# Nanobody mutations against a Knr4/Smi1-like domain-containing protein

A glutamate, set in a loop between two glycines, marked the site on the target, a Knr4/Smi1-like domain-containing protein. Other acidic loop residues and a helical tryptophan surrounded it.

Target sequence: MVRLLTVLGDPPMRYRNVVAWSRLERDLGVSLPAAYKEIVDGYTPVEVNGHLHLMHSATRRWNLAEKIRSTSEAWSQVEWDEDEFEGDPRESLGVSELRFGDADGLIPIASINRGETSFYAPKGRQGAGTLFVENGEGEFFEYSMGFAEWLWRWLNGEEVTGPGGAAYYPGPVALRDLPMTPDERPEVRYGPSRDV

Starting nanobody: EVQLVESGGGLVQPGGSLRLSCVGSGRTPRGSSIGWYRQAPGQEPEFLARIKLFNYKNYADSVKGRFTISRDLAKSTVYLQMDYLKPEDTAVYYCNARRRAYKWEAWGQGTQVTVSS

Backbone model:
């Protein structure tokens, strides 16, 4: 988390709501990682570098709980029980069924507008939790790290969205608040200058 | 076991429109993206458009604004709507199903599109 402040800047903290986390986590049956909740509370709802979307726990639009529910519903309609495949999340999670939006499976926590989805998997690493990224083509890649580390690596152009997905956007990190009304046109704000 | 079949090609006048269809006969691997390519004689294949899971779409700059990819999940069909066709759009059009990290692909047989007066 501390490293992220050096590139994102001070969090605006526009929409913090502790009650919303309690309700969301009750519905999920698991707590989300503290670092993830800090990022959501501090910066969201936001588009990062024109591509990464992070939703907010308490806002009426761009709501995280609604996004998790709708994304998980859509993902559950895909038949994942076909052929064996490399990187199968079921093996890492120790489960027989690939589930979405609950404690035994993959909880969608971020999306990239090119088609990638980042999932938190609470049962990964024997209950310590892990991340999976699906690359928009039915392929899952595990990243055994916390969300703050994952976001740091993504911002630095490291390959954390599967092979061929790395992209680096030079200069200060661009942050665009997502519009809370159809007519709003939020400007892009920038984090601190960074070493590149 | 996966077979892709294109249809909707034909002869059309400049400025006209065509809608190509790509139908999978069999079970496309879950989450695979579906794309459209074209190849004119003596040319390299050209990427046109790709639709990913949950309607994420990518277009080549050469066709952006004129071509639209879409999907009907109930019919297991992906469409390429082609508007404002030009003679340089004349080619064989192929659909493709892909899973990039495994380097798996399936191709259709192609459908001819000819744009001529």

All structures were computed, and each outcome reflects a model's assessment of the predicted interface rather than a measurement. Numbering is sequential along each chain, not by an antibody scheme.

In the starting model, that glutamate, target E137, met binder S33, R98 and R100. CDR1 reached target V78 to E82, CDR2 covered target W75 and N113 to G115, and CDR3 ran along target E139. Each candidate was built on and compared with the parent sequence, the best design up to that point.

## 1. G31N/R98G

G31N/R98G came out ahead in the prediction and became the parent sequence. In CDR1, position 31 traded a backbone hydrogen bond with target G138 for a hydrogen bond to the target E79 backbone. In CDR3, position 98 gave up its salt bridge with target E137. Binder R30 and R99 gained hydrogen bonds to target D81 and E137, respectively. These gains may have outweighed the lost bridge, though neither mutation was tested alone.

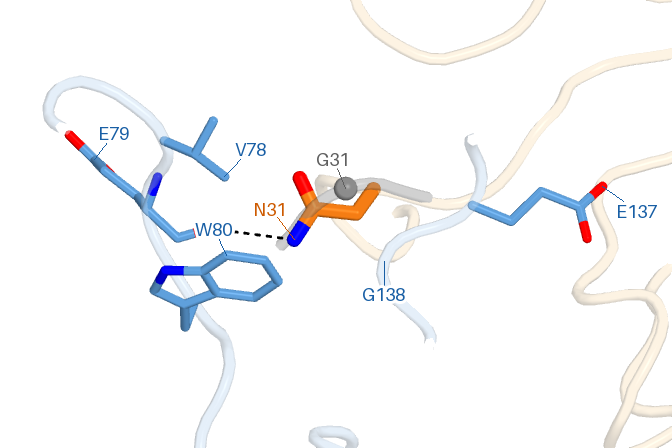
G31N, with the old residue in gray, the new in orange and target V78, E79, W80, E137 and G138 in blue. Dashes in these pictures mark polar contacts in a single prediction; some don't hold up in repeat predictions, and the text doesn't count them.

## 2. R30L/Y102H

With R30L/Y102H, predicted binding was weaker. Binder R30 had formed salt bridges with target E79 and D81, whereas uncharged leucine only grazed E79. Binder H102 gained a backbone hydrogen bond to target E139 but lost tyrosine's packing against E139 and F141. The missing charge was a plausible, unisolated cause.

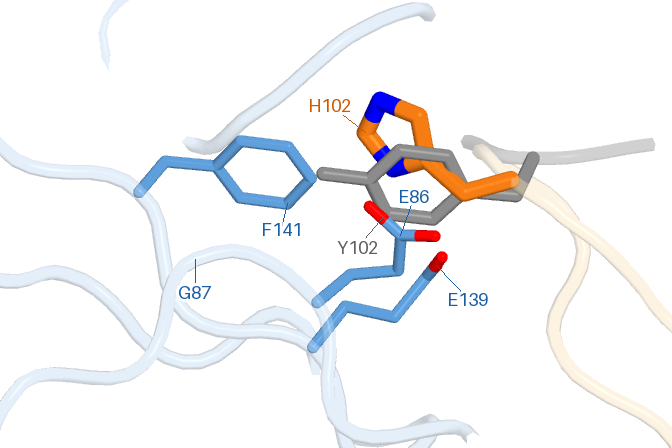
Y102H beside target E86, G87, E139 and F141.

## 3. S33L/L53F

The calculation strongly disfavored S33L/L53F, and no reliable pose emerged. Binder S33 had hydrogen-bonded to target E137, while L53 in CDR2 lay against target W75 and G136. Losing the hydroxyl, crowding the leucine's space with a ring, or both could have been responsible.

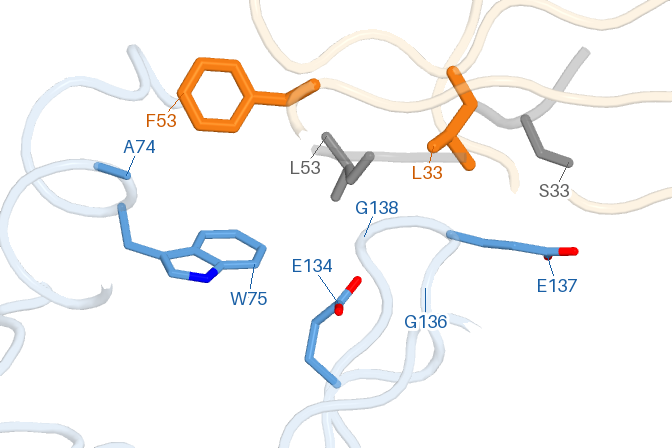
L53F and S33L with target W75, G136 and E137.

## 4. K52T

K52T fell far behind in the prediction, leaving the nanobody's placement uncertain. The CDR2 lysine had hydrogen-bonded to the backbone of target R114 and rested against target G136. Short, branched threonine probably could not span that distance.

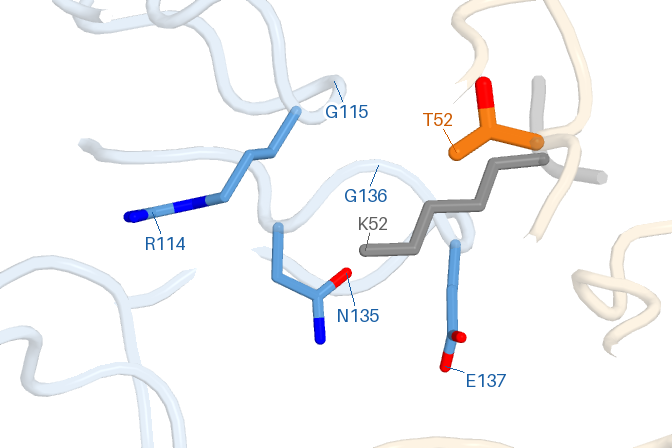
K52T near target R114, G115, G136 and E137.

## 5. R50K/Y56G

Predicted binding was much weaker for R50K/Y56G, which could not be placed with confidence. Binder R50 had only brushed target E137, but binder Y56 had covered target N113, R114 and G115. Removing that broad ring seemed the likelier cause, although the mutations were not separated.

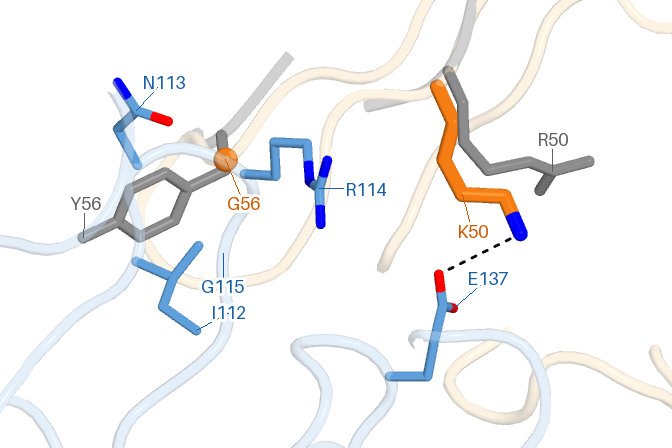
Y56G and R50K with target N113, R114, G115 and E137.

## 6. Y102S

Y102S was favored by the calculation and was carried forward. The CDR3 tyrosine had leaned on target E86, E139 and F141; serine instead hydrogen-bonded to E139 through both backbone and side chain. Binder R99 and R100 gained salt bridges with target E84 and E116, respectively. A small hydroxyl suits a carboxylate partner, and shedding the ring may have let CDR3 settle among these acidic residues.

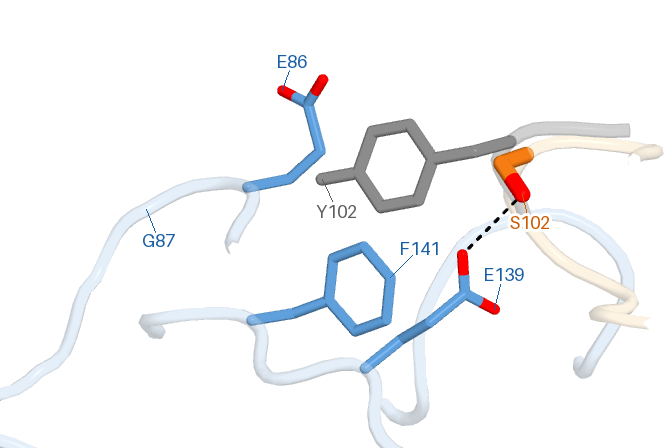
Y102S beside target E86, G87, E139 and F141.

## 7. S33K/Y56W

S33K/Y56W came out about level in the prediction, so the parent sequence stayed. Binder K33 replaced serine's hydrogen bond to target E137 with a salt bridge. Binder W56 still covered target R114 and G115 and hydrogen-bonded to the N113 backbone, while binder R99 lost its bridge to target E84. Both new side chains appeared compatible with the site, though opposing effects could have cancelled.

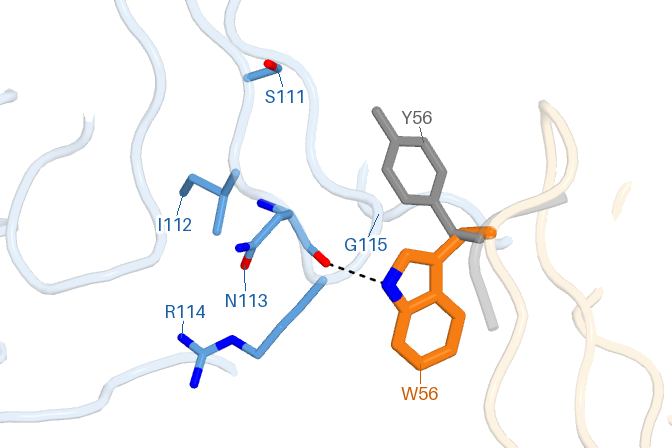
Y56W against target I112, N113, R114 and G115.

## 8. S33N

S33N was strongly disfavored by the calculation. Like serine, asparagine touched and hydrogen-bonded to target E137, and binder K52 even gained a salt bridge with that glutamate. The contacts did not explain the drop.

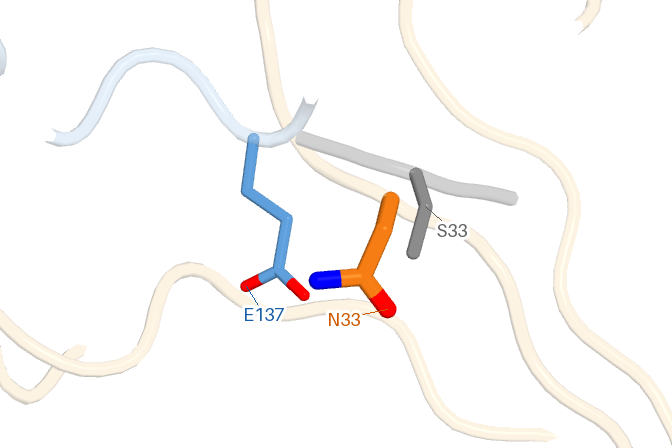
S33N next to target E137.

## 9. R30Y/R100N

For R30Y/R100N, predicted binding was far weaker. Binder Y30 found no lasting contact in place of the salt bridges with target E79 and D81. Binder N100 kept the backbone hydrogen bond to target E137 but lost the bridge to target E116 and the bonds to the T161 and P163 backbones. Removing long, positive side chains from this acidic site probably accounted for the decline, in unknown shares.

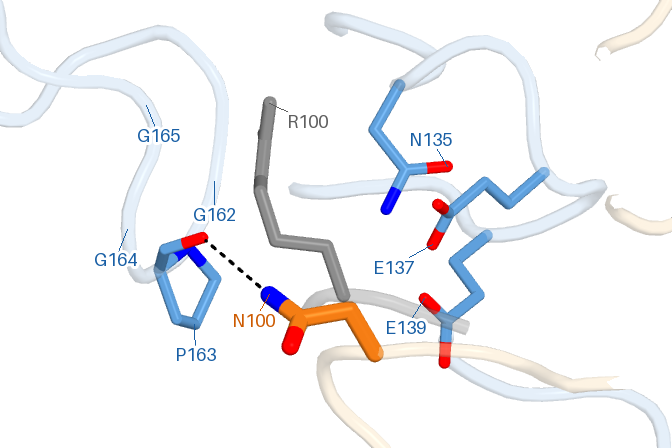
R100N among target E137, E139, P163 and G164.

## 10. Y56L/A101P

The Y56L/A101P candidate landed far behind in the prediction, without a dependable pose. Leucine lacked the flat ring that had covered target N113 to G115. Binder A101 had made a backbone hydrogen bond to target E139, which proline, rigid and without an amide hydrogen, might have disrupted. Either mutation could have sufficed.

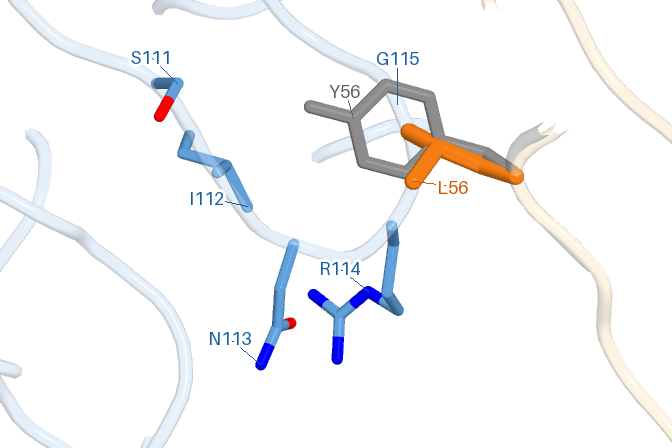
Y56L, laid onto the earlier design's pose, with target N113, R114 and G115.

## 11. L53W

L53W made predicted binding much weaker, and the pose shifted. Leucine had touched target W75 and paired its backbone with target G136; tryptophan lay against target V78, W80 and G138 instead. Binder F47 and R50 picked up contacts with target N113 and R114, but binder R30 lost its salt bridge with target E79. The indole was probably too bulky for the original arrangement.

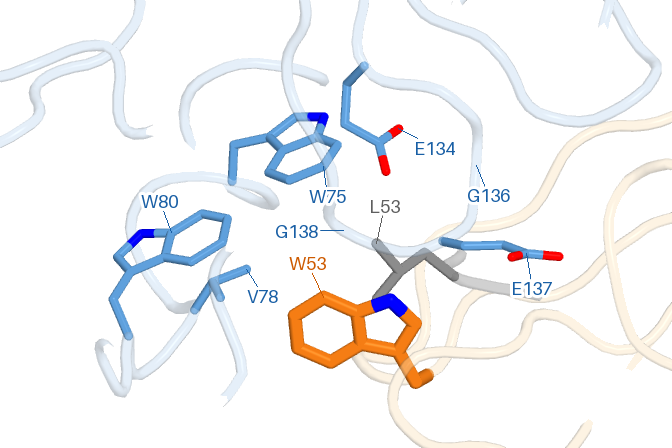
L53W with target W75, V78, W80, G136 and G138.

## 12. P29A/F54R

The calculation disfavored P29A/F54R. Binder A29 lost proline's contact with target E84. Binder F54 had spread over target A74, W75 and V78, whereas arginine retained only W75, and binder S33 lost its hydrogen bond to target E137. A charged side chain seemed a poor match for that hydrophobic patch, although losing the proline may also have mattered.

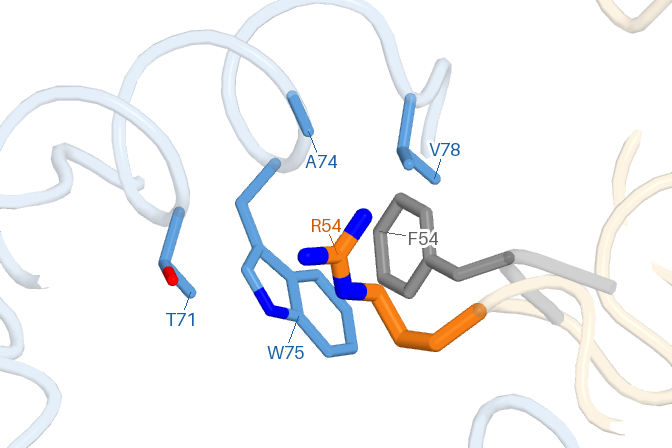
F54R facing target T71, A74, W75 and V78.

## 13. R30S/L53D

R30S/L53D trailed the parent sequence by a wide margin in the prediction, and its placement was unresolved. Serine could not replace arginine's salt bridges with target E79 and D81, and aspartate put a charge where leucine had met target W75. Both mutations also made the binder more negative, presumably a liability at an acidic site.

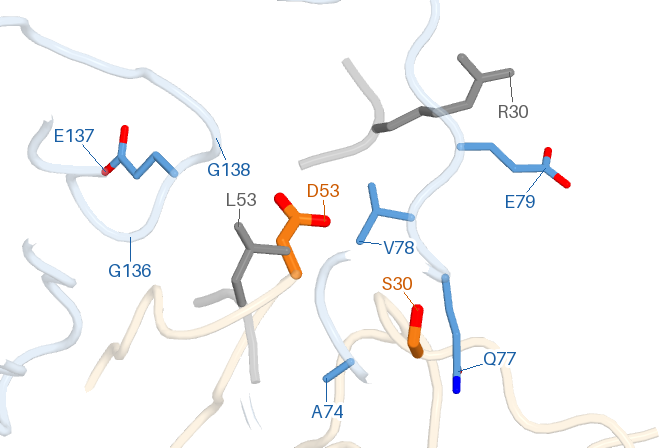
L53D and R30S with target A74, V78, E79, G136 and E137.

## 14. N31K

N31K left predicted binding essentially unchanged and was not kept. Lysine preserved the hydrogen bond to the target E79 backbone and the contact with W80, and also reached target V78 and G138. Binder R30 no longer rested against target D81, which may have offset the added packing.

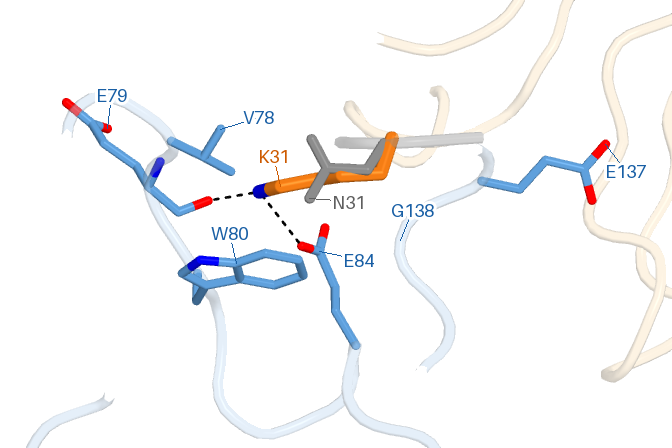
N31K near target V78, E79, W80 and G138.

## 15. P29L/R99K

P29L/R99K came out behind in the prediction. Binder K99 maintained arginine's interactions with target E84, E137 and E139. Binder L29, however, lost touch with target E84, and neighboring R30 lost its salt bridge with target D81. This pattern suggested that proline helped position CDR1, without isolating its effect.

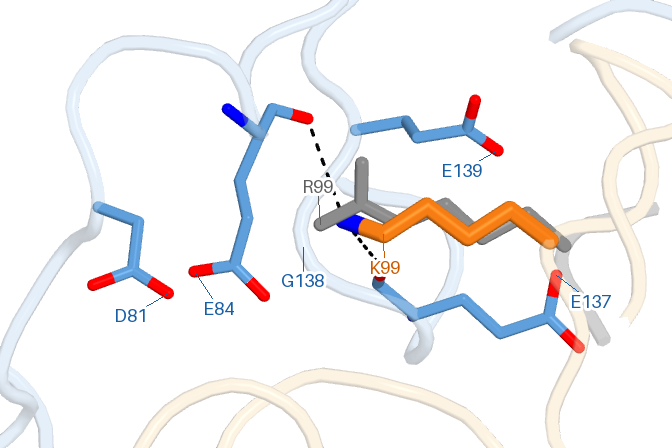
R99K among target D81, E84, E137, G138 and E139.

## 16. F54Y/A101L

F54Y/A101L was heavily disfavored by the calculation and yielded no trustworthy pose. Tyrosine added a hydroxyl to the ring that had faced target A74, W75 and V78. Leucine added bulk where alanine had fitted against target F141 and P163. Either a buried polar group or crowding could have upset the fit.

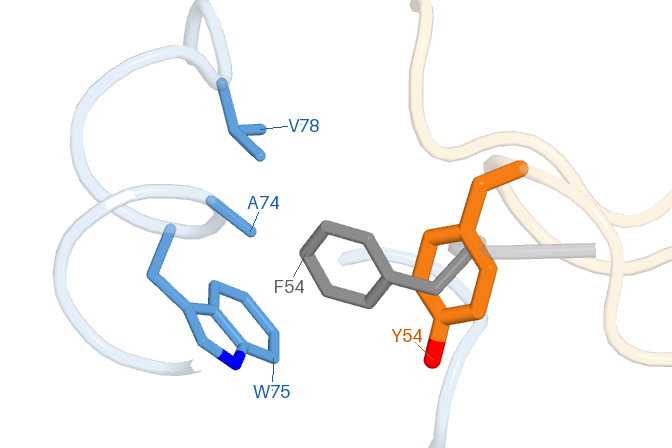
F54Y, laid onto the earlier design's pose, with target A74, W75 and V78.

## 17. R30N/R99N

Predicted binding weakened sharply with R30N/R99N. Binder N30 made no persistent target contact, and N99 kept only its packing against target E139. The losses spread to the hydrogen bond from binder S33 to target E137 and the bridge from binder R100 to target E116. Reduced positive charge may have loosened both loops.

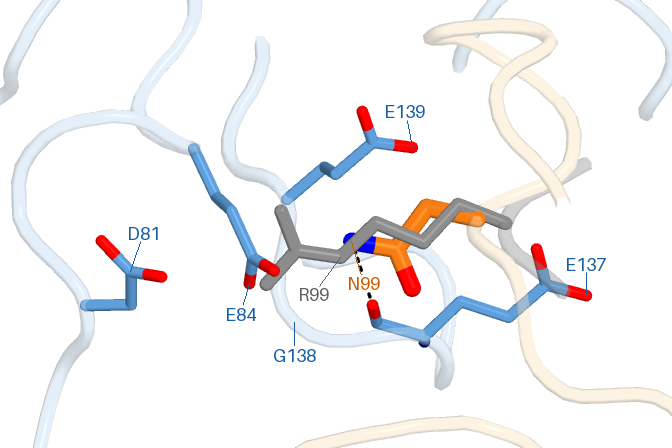
R99N among target D81, E84, E137, G138 and E139.

## 18. K57A/R99K

With K57A/R99K, predicted binding was stronger, and both mutations were kept. Binder position 57 had no stable target contact before or after. Binder K99 still lay against target E139 but lacked arginine's salt bridge with E84 and hydrogen bond to E137. The contacts did not account for the gain. R99K had also appeared in the disfavored candidate 15, so it could not be credited alone.

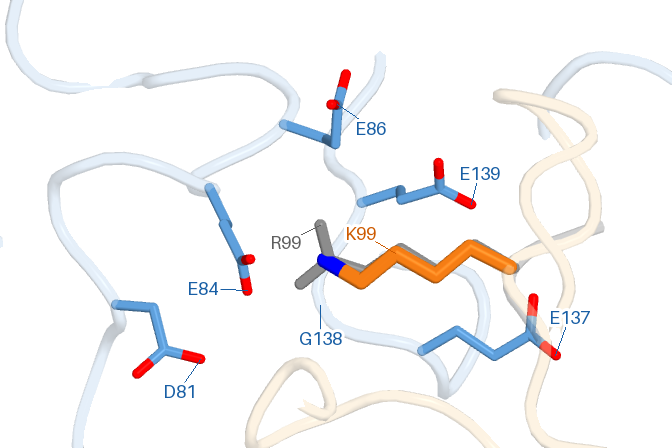
R99K with target D81, E84, E86, E137 and E139.

## The best design and what the predictions favored

The best design carried G31N/K57A/R98G/R99K/Y102S. It came out far ahead of the starting nanobody in the prediction, with moderate confidence in its modelled interface.

Final sequence: EVQLVESGGGLVQPGGSLRLSCVGSGRTPRNSSIGWYRQAPGQEPEFLARIKLFNYANYADSVKGRFTISRDLAKSTVYLQMDYLKPEDTAVYYCNAGKRASKWEAWGQGTQVTVSS

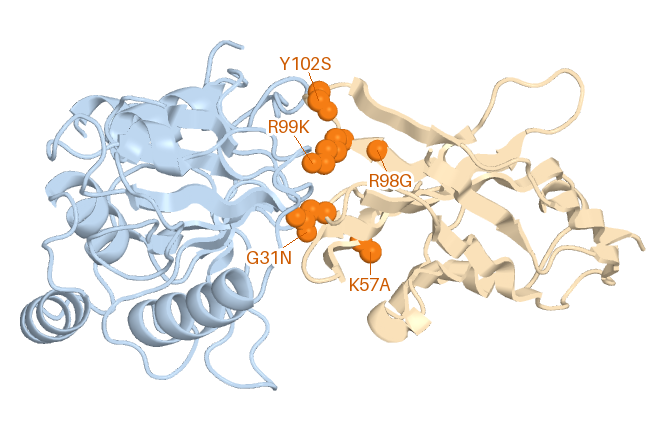
The whole final complex, with the target in pale blue, the binder in pale orange and side chains that differ from the start as orange spheres.

The predictions favored long, positive side chains with specific partners: binder R30 at target E79 and D81, R100 at target E116, and K52 at the target R114 backbone. Charge alone was not the rule, since favored candidates dropped binder R98 and K57. Serines at binder positions 33 and 102 suited target E137 and E139, while position 31 accepted asparagine or lysine.

For packing, the calculation favored a medium-sized hydrophobic L53 and an aromatic F54 on the binder against target W75, an aromatic ring at binder position 56 over target N113 to G115, and a small A101 against target F141 and P163. Support for positions 29, 30, 54, 56, 100 and 101 came only from paired mutations and was therefore less certain.

The clearest predicted changes to avoid were K52T, L53W and S33N, each strongly disfavored alone. Every candidate that replaced binder P29, R30, F54, R100 or A101 also fell behind in the prediction.